# Designing an antibody Fv against SixA

The target is the phosphohistidine phosphatase SixA.

Target sequence: MIQLVLARHAKSDWADEGLADHDRPLNERGRRDAPQVARAVSRRGVRPEVLLSSTALRAATTAEAFAAEFEVEVTQRADLYLADPPQLLAAAREAGADEVMVVAHDPGMSELVSRLADRDVRMVTCAVAIFTWHDGTWDDVDATAPDAFELLTP

Starting Fv (H: marks heavy-chain and L: light-chain residues, target residues have no prefix, and each chain is numbered sequentially): VH: QVQLVQSGAEVKKPGSSVKVSCKASGYTSTGREINWVRQAPGQGLEYLGIIETELGNTNYNEKFKGRVTITADKSTSTAYMELSSLRSEDTAVYYCARLQLYDPVTKTSYAVWGQGTMVTVSS VL: DVVMTQSPLSLPVTLGQPASISCRSSQSLDDDDGSNRLYWFQQRPGQSPRRLIYQVSKRDSGVPDRFSGSGSGTDFTLKISRVEAEDVGVYYCMQRDEARRTFGQGTKLEIK

The predicted pose of the binder on its target:
């Protein structure tokens, strides 16, 4: 079984024009949404073995809320910052696990989820897409249709 | 005082590539992003992509993926935009810009654009 | 992707009269903390663009107070209370979200 959990970071703060984009924090909505969605995903019985995050503050902070629910540590990857679908998939494959979560950014996250779901999916902030290949390996990801797809939003 | 100075005008043949440079001067810190924008004659502004100059991460407008490559050299404070497989519709003025800067002394936000680089693609 | 739509695309104005330029986004630019993701640029003939307005309504330094920005959600407006000859040019709205920047089509302001 392969389970790929793809999340866009929670809502970030745009008010401070003096911050680099990489360093923008979550806003109040994002700080509220991240633990709520993490609990919702956990209630579905989803338990990633590896939790990857972009190094951007908003992605890492979102990932920490999920880490608390799943009792795993966040592994930050610099190549996930502003990543497109190939970088997102490569990071998941390189994790060395069958159940992997990735927290990163748009437009790459929406593009990858839409490609895997074979339909247009817009990943709003803090959206989580859960894909499952019951009898698959990583060779089946992005090569065959998933057996299950679920989308959670805040 | 931040300035962005771009390389000079170029005339290119269809099928070739062009590489435009953008040198930043007048500061030593916080501006970490260079945006690239083009403007065909008589047309509006079209966003090409961005580079985060400290980390090297890029993101490109989907229209140009596969043809555009944006790079930066931190040692010279210079960013580059390369566009390959040129066509006549790529004839445009190409701009680099820092669209979100902050001056900590005056506590003001501002933006800086390069002077533009005319790229003409003709047979 | 967020689409930015400006109107009008051409705006002839008599000197000294007001002007108003509309910008509409395909998605809300608001958030709970008062989103500031809408900007206005001016491009005078033969020049690079310059920023006029940031965070919907804040003027950049050196921008005359006859320029004002307003709006929320999906609808934004740039107003010039009294058009002067130096205001001739093309005006663009822009949105910002992560790596994405999207410009409107531009509004060409001309003196009648």
């Amino acid at each position: 079984m392969i389970q790929l959990v793809l999340a866009r970071h929670a809502k970030s703060d745009w008010a401070d024009e003096g911050l680099a984009d990489h360093d923008r924090p979550l806003n109040e909505r994002g700080r509220r949404d991240a633990p709520q969605v993490a609990r919702a995903v956990s209630r579905r019985g989803v338990r990633p073995e590896v939790l990857l995050s972009s190094t951007a503050l908003r992605a890492a902070t979102t990932a920490e809320a999920f880490a608390a629910e799943f009792e795993v540590e966040v592994t930050q990857r610099a190549d996930l910052y502003l990543a497109d679908p190939p970088q997102l998939l490569a990071a998941a494959r390189e994790a060395g696990a069958d159940e992997v979560m990735v927290v990163a950014h748009d437009p790459g996250m929406s593009e990858l989820v839409s490609r895997l779901a074979d339909r247009d999916v817009r990943m709003v902030t803090c959206a989580v897409a859960i894909f499952t290949w019951h009898d698959g390996t990583w060779d089946d990801v992005d090569a065959t249709a998933p057996d299950a797809f679920e989308l959670l939003t805040p | 005082q931040v300035q962005l100075v771009q390389s000079g005008a170029e005339v290119k043949k269809p099928g070739s590539s062009v590489k435009v440079s953008c040198k930043a001067s007048g500061y030593t810190s916080t501006g970490r992003e260079i945006n690239w924008v083009r403007q065909a004659p008589g047309q509006g502004l079209e966003y090409l992509g961005i580079i985060e100059t400290e980390l090297g991460n890029t993101n490109y407008n989907e229209k140009f993926k596969g043809r555009v490559t944006i790079t930066a050299d931190k040692s010279t404070s210079t960013a580059y935009m390369e566009l390959s497989s040129l066509r006549s519709e790529d004839t445009a003025v190409y701009y680099c810009a820092r669209l979100q800067l902050y001056d900590p002394v005056t506590k003001t936000s501002y933006a800086v654009w390069g002077q533009g680089t005319m790229v003409t693609v003709s047979s | 992707d967020v689409v930015m739509t400006q109107s009008p695309l051409s705006l002839p104005v008599t000197l000294g009269q007001p002007a108003s330029i509309s910008c509409r986004s395909s998605q809300s630019l608001d958030d709970d903390d008062g989103s500031n993701r809408l900007y206005w640029f001016q491009q005078r003939p033969g020049q690079s663009p310059r920023r006029l307005i940031y965070q919907v309504s804040k003027r950049d330094s050196g921008v005359p107070d006859r320029f004002s920005g307003s709006g929320s959600g999906t609808d934004f407006t740039l107003k010039i209370s009294r058009v002067e000859a130096e205001d001739v040019g093309v005006y663009y709205c822009m949105q910002r979200d992560e790596a994405r920047r999207t410009f409107g089509q531009g509004t060409k302001l001309e003196i009648k």

Every structure and outcome here reflects a computed prediction rather than a laboratory measurement.

## CDR-L3, CDR-H2 and CDR-L1

Problem: What does the charge reversal L:R96E in CDR-L3 do to the starting design?

Solution: The design ranks far worse. L:Arg96 lies against the target's Trp14, near the similarly charged Arg24. Glutamate instead forms a salt bridge with Arg122, and the Fv docks differently. The new pair apparently cannot make up for the original arrangement.

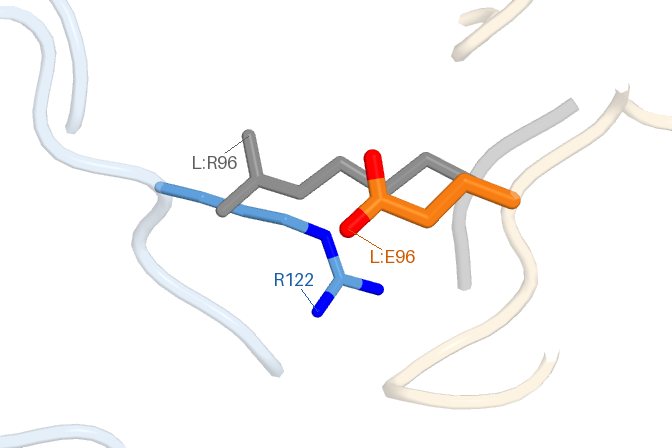
L:R96E beside target Arg122, with the old binder laid onto the new pose (old side chain gray, new one orange, target residues blue). Dashes in these pictures mark polar contacts in a single prediction; a bond that most other predictions lack is treated as absent in the text.

Problem: How does H:N57D in CDR-H2 fare?

Solution: The calculation strongly disfavors it. H:Asn57 rests on Tyr81 and hydrogen-bonds to the backbone of Ala78 and Tyr81, whereas the mutant cannot be placed reliably. Aspartate's side chain cannot donate hydrogen bonds, and its charge may be unwelcome near backbone carbonyls and the target's Asp79.

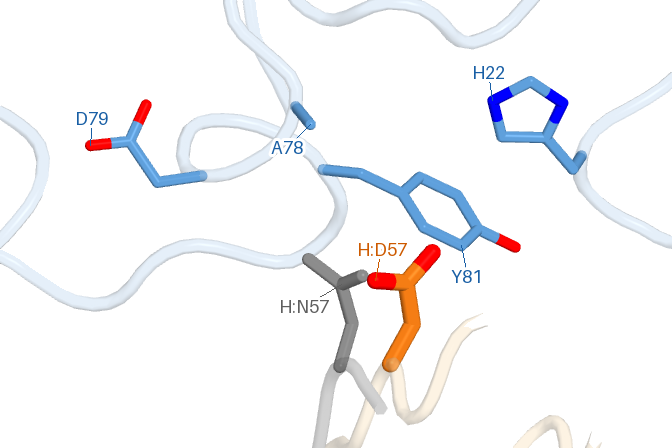
H:N57D laid onto the earlier pose, with target His22, Ala78, Asp79 and Tyr81.

Problem: What comes of L:S35I, a larger, hydrophobic side chain in CDR-L1?

Solution: This mutation is expected to reduce affinity. Serine only grazes Trp14, while isoleucine packs against it. However, the pose shifts, bringing L:Arg37 near the positive Arg8 and parting L:Gln27 from Arg122 and L:Asp31 from Lys11. These costs probably outweigh the added packing.

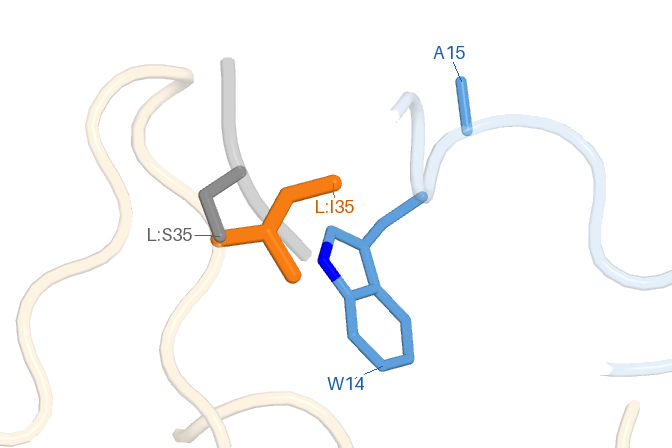
L:S35I with target Trp14 and Ala15.

## The heavy-chain loops and their light-chain partners

Problem: What happens with H:R32K + L:D97Y, in CDR-H1 and CDR-L3?

Solution: The pair is far inferior by the score. H:Arg32 contacts Ala20 and forms a salt bridge with Asp23, but lysine merely brushes Ala20. L:Tyr97 trades aspartate's salt bridge with Arg8 for a hydrogen bond to Asp106 and packing against Asp106 and Pro107. The Fv shifts, and H:Glu52, H:Leu55 and H:Asn57 lose contacts with Tyr81. That may explain the drop, though neither mutation can be blamed alone.

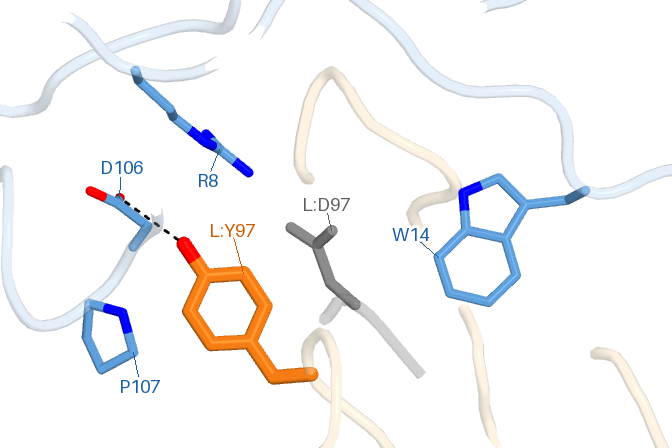
L:D97Y with target Arg8, Trp14, Asp106 and Pro107.

Problem: Where does H:R32N alone leave the design?

Solution: It ranks about the same, so the starting Fv remains the working design. Asparagine gives up the contacts with Ala20 and Asp23. Elsewhere, H:Leu55 leaves Tyr81 and L:Tyr39 meets Glu17. The Asp23 salt bridge therefore seems dispensable.

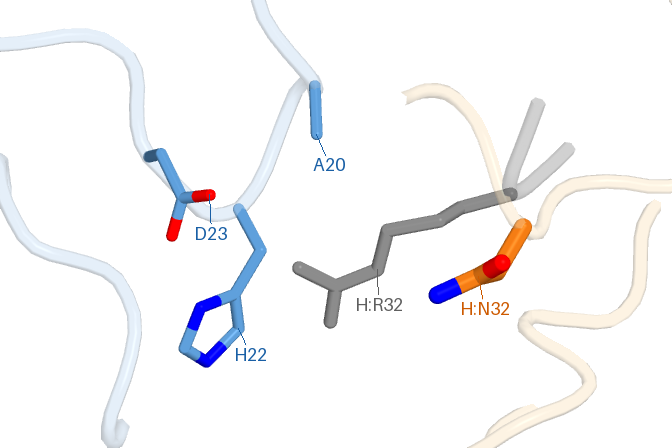
H:R32N with target Ala20, His22 and Asp23.

Problem: How does CDR-H2 respond to the aromatic ring of H:N59Y?

Solution: The mutation is predicted to destabilize the complex. Tyrosine reaches Pro107 but forfeits asparagine's hydrogen bond to the Leu82 backbone. Other losses include the H:Leu55 contact with Tyr81 and the L:Glu98 bond to the Asp106 backbone. Ring packing seems a poor substitute for a well-placed amide.

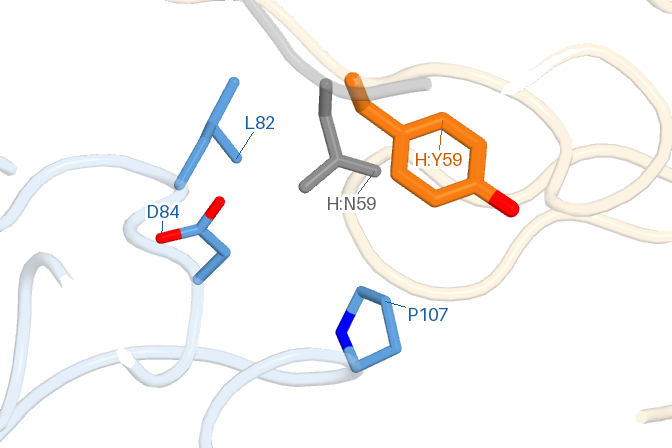
H:N59Y with target Leu82, Asp84 and Pro107.

Problem: What follows when H:S109A removes a hydroxyl from CDR-H3?

Solution: The calculation shows no clear preference, and the mutation is not kept. Alanine sits against Glu17 as serine does, suggesting that the hydroxyl adds little. The light chain gains contacts with Glu17 while losing others with Lys11 and Arg122.

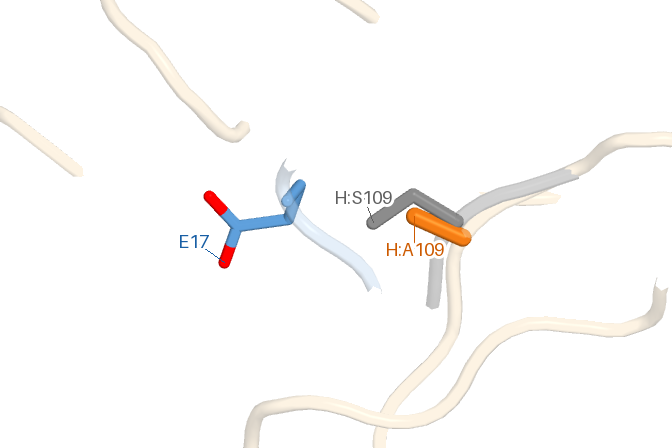
H:S109A with target Glu17.

Problem: What is the effect of H:L55D + L:D32P, in CDR-H2 and CDR-L1?

Solution: A large reduction in affinity is expected. In the working design, H:Leu55 nestles against His22 and Tyr81, and L:Asp32 touches Arg29. The mutant has no dependable docking arrangement. A charge against aromatic rings could be costly, as could proline's constraint on the loop, but their effects cannot be separated.

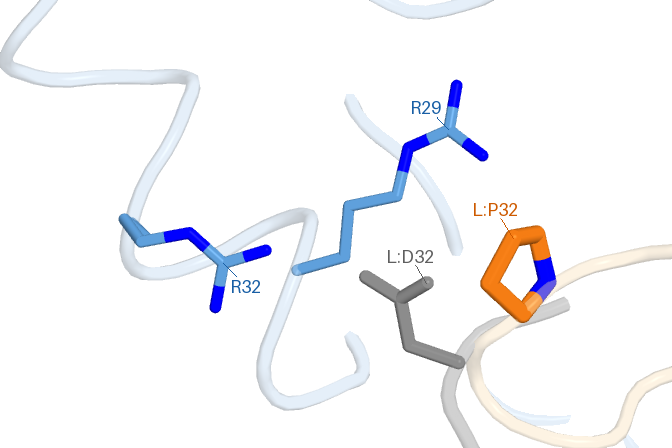
L:D32P laid onto the earlier pose, with the target's Arg29 and Arg32.

Problem: How does H:E52D, a shorter acid in CDR-H2, compare?

Solution: It ranks better and becomes the working design. Both side chains lie against Tyr81, and elsewhere H:Ser109 loses touch with Glu17. The shorter acid may fit more easily, but the contacts do not explain the gain.

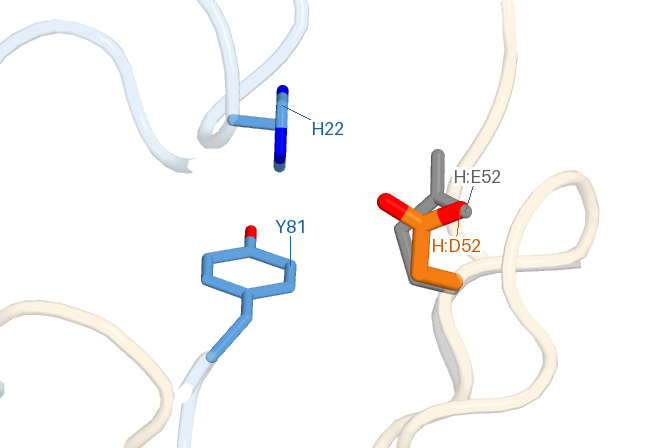
H:E52D with target His22 and Tyr81.

## CDR-L2, CDR-H3 and CDR-L1

Problem: With H:E52D in place, what does L:D60S in CDR-L2 do?

Solution: It is favored by the calculation and carried forward. Neither residue makes lasting contact with SixA, yet the pose shifts. Glu17 gains a hydrogen bond from L:Tyr54 and a salt bridge with L:Lys58, while L:Arg100 pairs with Asp84. Some heavy-chain contacts lapse, including the packing of H:Asn57 against Tyr81. The benefit looks indirect, perhaps because a less negative loop better suits Glu17.

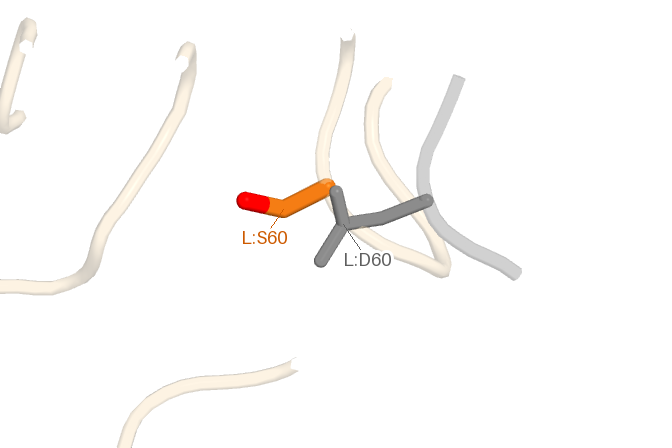
L:D60S, with no target residue near enough to draw.

Problem: Does the polar replacement H:V105S in CDR-H3 change the ranking?

Solution: The design is about level with the working design, which keeps valine. Neither side chain consistently reaches SixA, which probably explains the indifference.

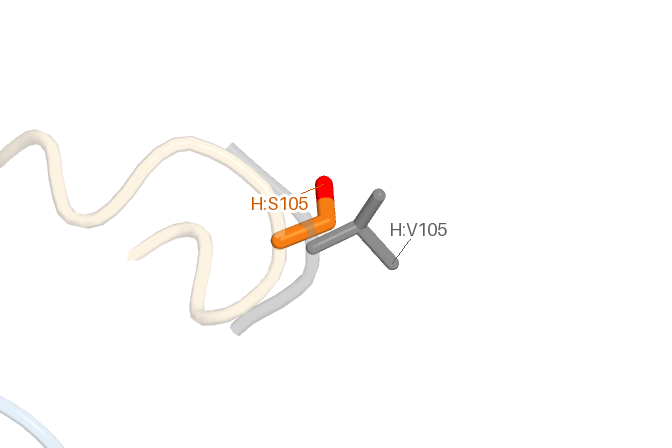
H:V105S, with no target residue within drawing range.

Problem: What about L:D30V, which removes a charge from CDR-L1?

Solution: Predicted affinity is essentially unchanged, and aspartate stays. Neither residue engages the target steadily in this pose. Removing a light-chain acid does not appear to help in itself.

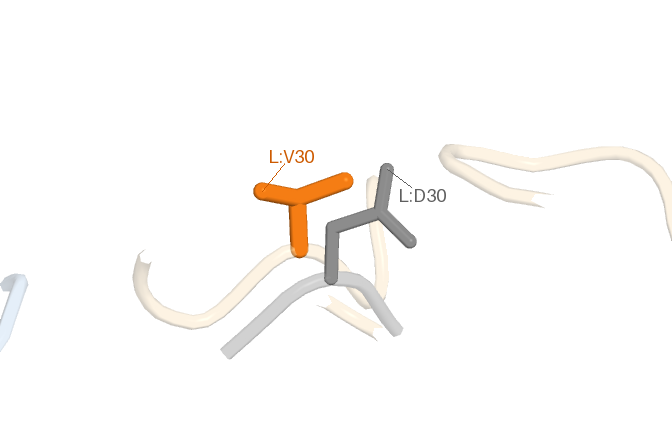
L:D30V, with no target residue close enough to show.

## Around the target's Tyr81 and Leu82

Problem: How does the working design respond to H:N57A + L:E98L, in CDR-H2 and CDR-L3?

Solution: The result is superior by the score, and both mutations are kept. H:Ala57 exchanges the hydrogen bonds to the Ala78 and Tyr81 backbone for contact with Leu82. The light chain gives up the salt bridges of L:Glu98 with Arg8 and Arg58, along with its hydrogen bonds to His9, His105 and the Asp106 backbone. L:Leu98 instead settles against Tyr81, Leu82 and His105, while L:Asp32 gains contacts with Val124 and Thr125.

Burying polar groups costs them their water, so nonpolar packing may be the better bargain here, although neither mutation can be credited alone. Tolerance of alanine in this pair suggests that H:N57D suffers more from its charge than from lost hydrogen bonds.

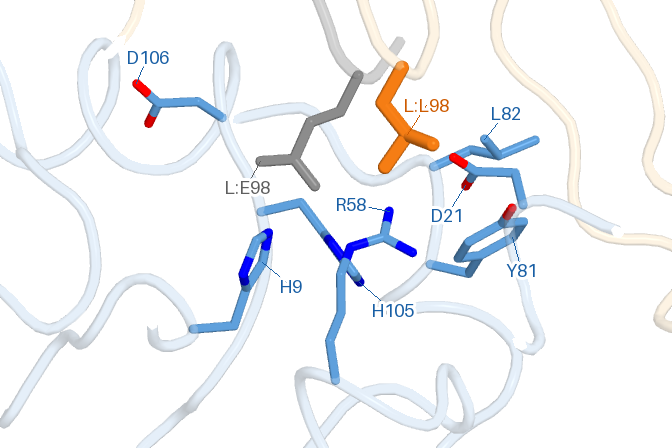
L:E98L with target His9, Asp21, Arg58, Tyr81, Leu82, His105 and Asp106.

Problem: What does the nonpolar H:N59L in CDR-H2 do in this setting?

Solution: It is predicted to destabilize the complex greatly and is dropped. H:Asn59 now hydrogen-bonds to both Asp84 and the Leu82 backbone. Leucine's side chain can do neither, and it meets Pro85, Pro86 and Arg115 in a different pose. Together with H:N59Y, this suggests that the amide helps position the Fv.

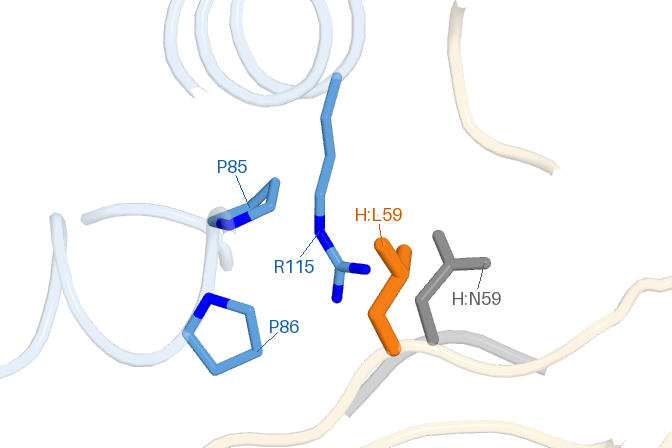
H:N59L with target Pro85, Pro86 and Arg115, the old binder laid onto the new pose.

## The whole interface

The best design carries H:E52D + H:N57A + L:D60S + L:E98L. It ranks far better than the start, and its interface is predicted with confidence.

Final sequence: VH: QVQLVQSGAEVKKPGSSVKVSCKASGYTSTGREINWVRQAPGQGLEYLGIIDTELGATNYNEKFKGRVTITADKSTSTAYMELSSLRSEDTAVYYCARLQLYDPVTKTSYAVWGQGTMVTVSS VL: DVVMTQSPLSLPVTLGQPASISCRSSQSLDDDDGSNRLYWFQQRPGQSPRRLIYQVSKRSSGVPDRFSGSGSGTDFTLKISRVEAEDVGVYYCMQRDLARRTFGQGTKLEIK

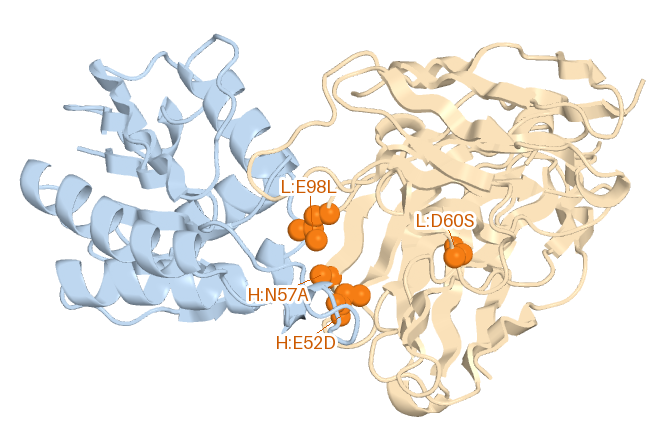
The final complex, with SixA pale blue, the Fv pale orange and the side chains that differ from the start as orange spheres.

The predictions favor a binder that covers SixA's Tyr81 and Leu82 with small or aliphatic side chains at H:Leu55, H:Ala57, L:Leu98 and L:Ala99, plus the short acid H:Asp52. Beside this patch, they favor the amide of H:Asn59, bonded to Asp84 and the Leu82 backbone.

Polar contacts complete the modelled interface, though most are not tested individually. The basic H:Lys65 and L:Arg100 pair with Asp84, and the tyrosines H:Tyr102 and L:Tyr54 meet Glu17. In CDR-L1, the acids L:Asp31 and L:Asp33 pair with Arg8 and Arg24, respectively.

The calculations argue against acids replacing H:Asn57 or L:Arg96, tyrosine or leucine replacing H:Asn59, and isoleucine replacing L:Ser35. They also disfavor H:R32K + L:D97Y and H:L55D + L:D32P as pairs. Overall, they favor keeping Tyr81 and Leu82 covered and H:Asn59 bonded over adding a contact that disturbs this arrangement.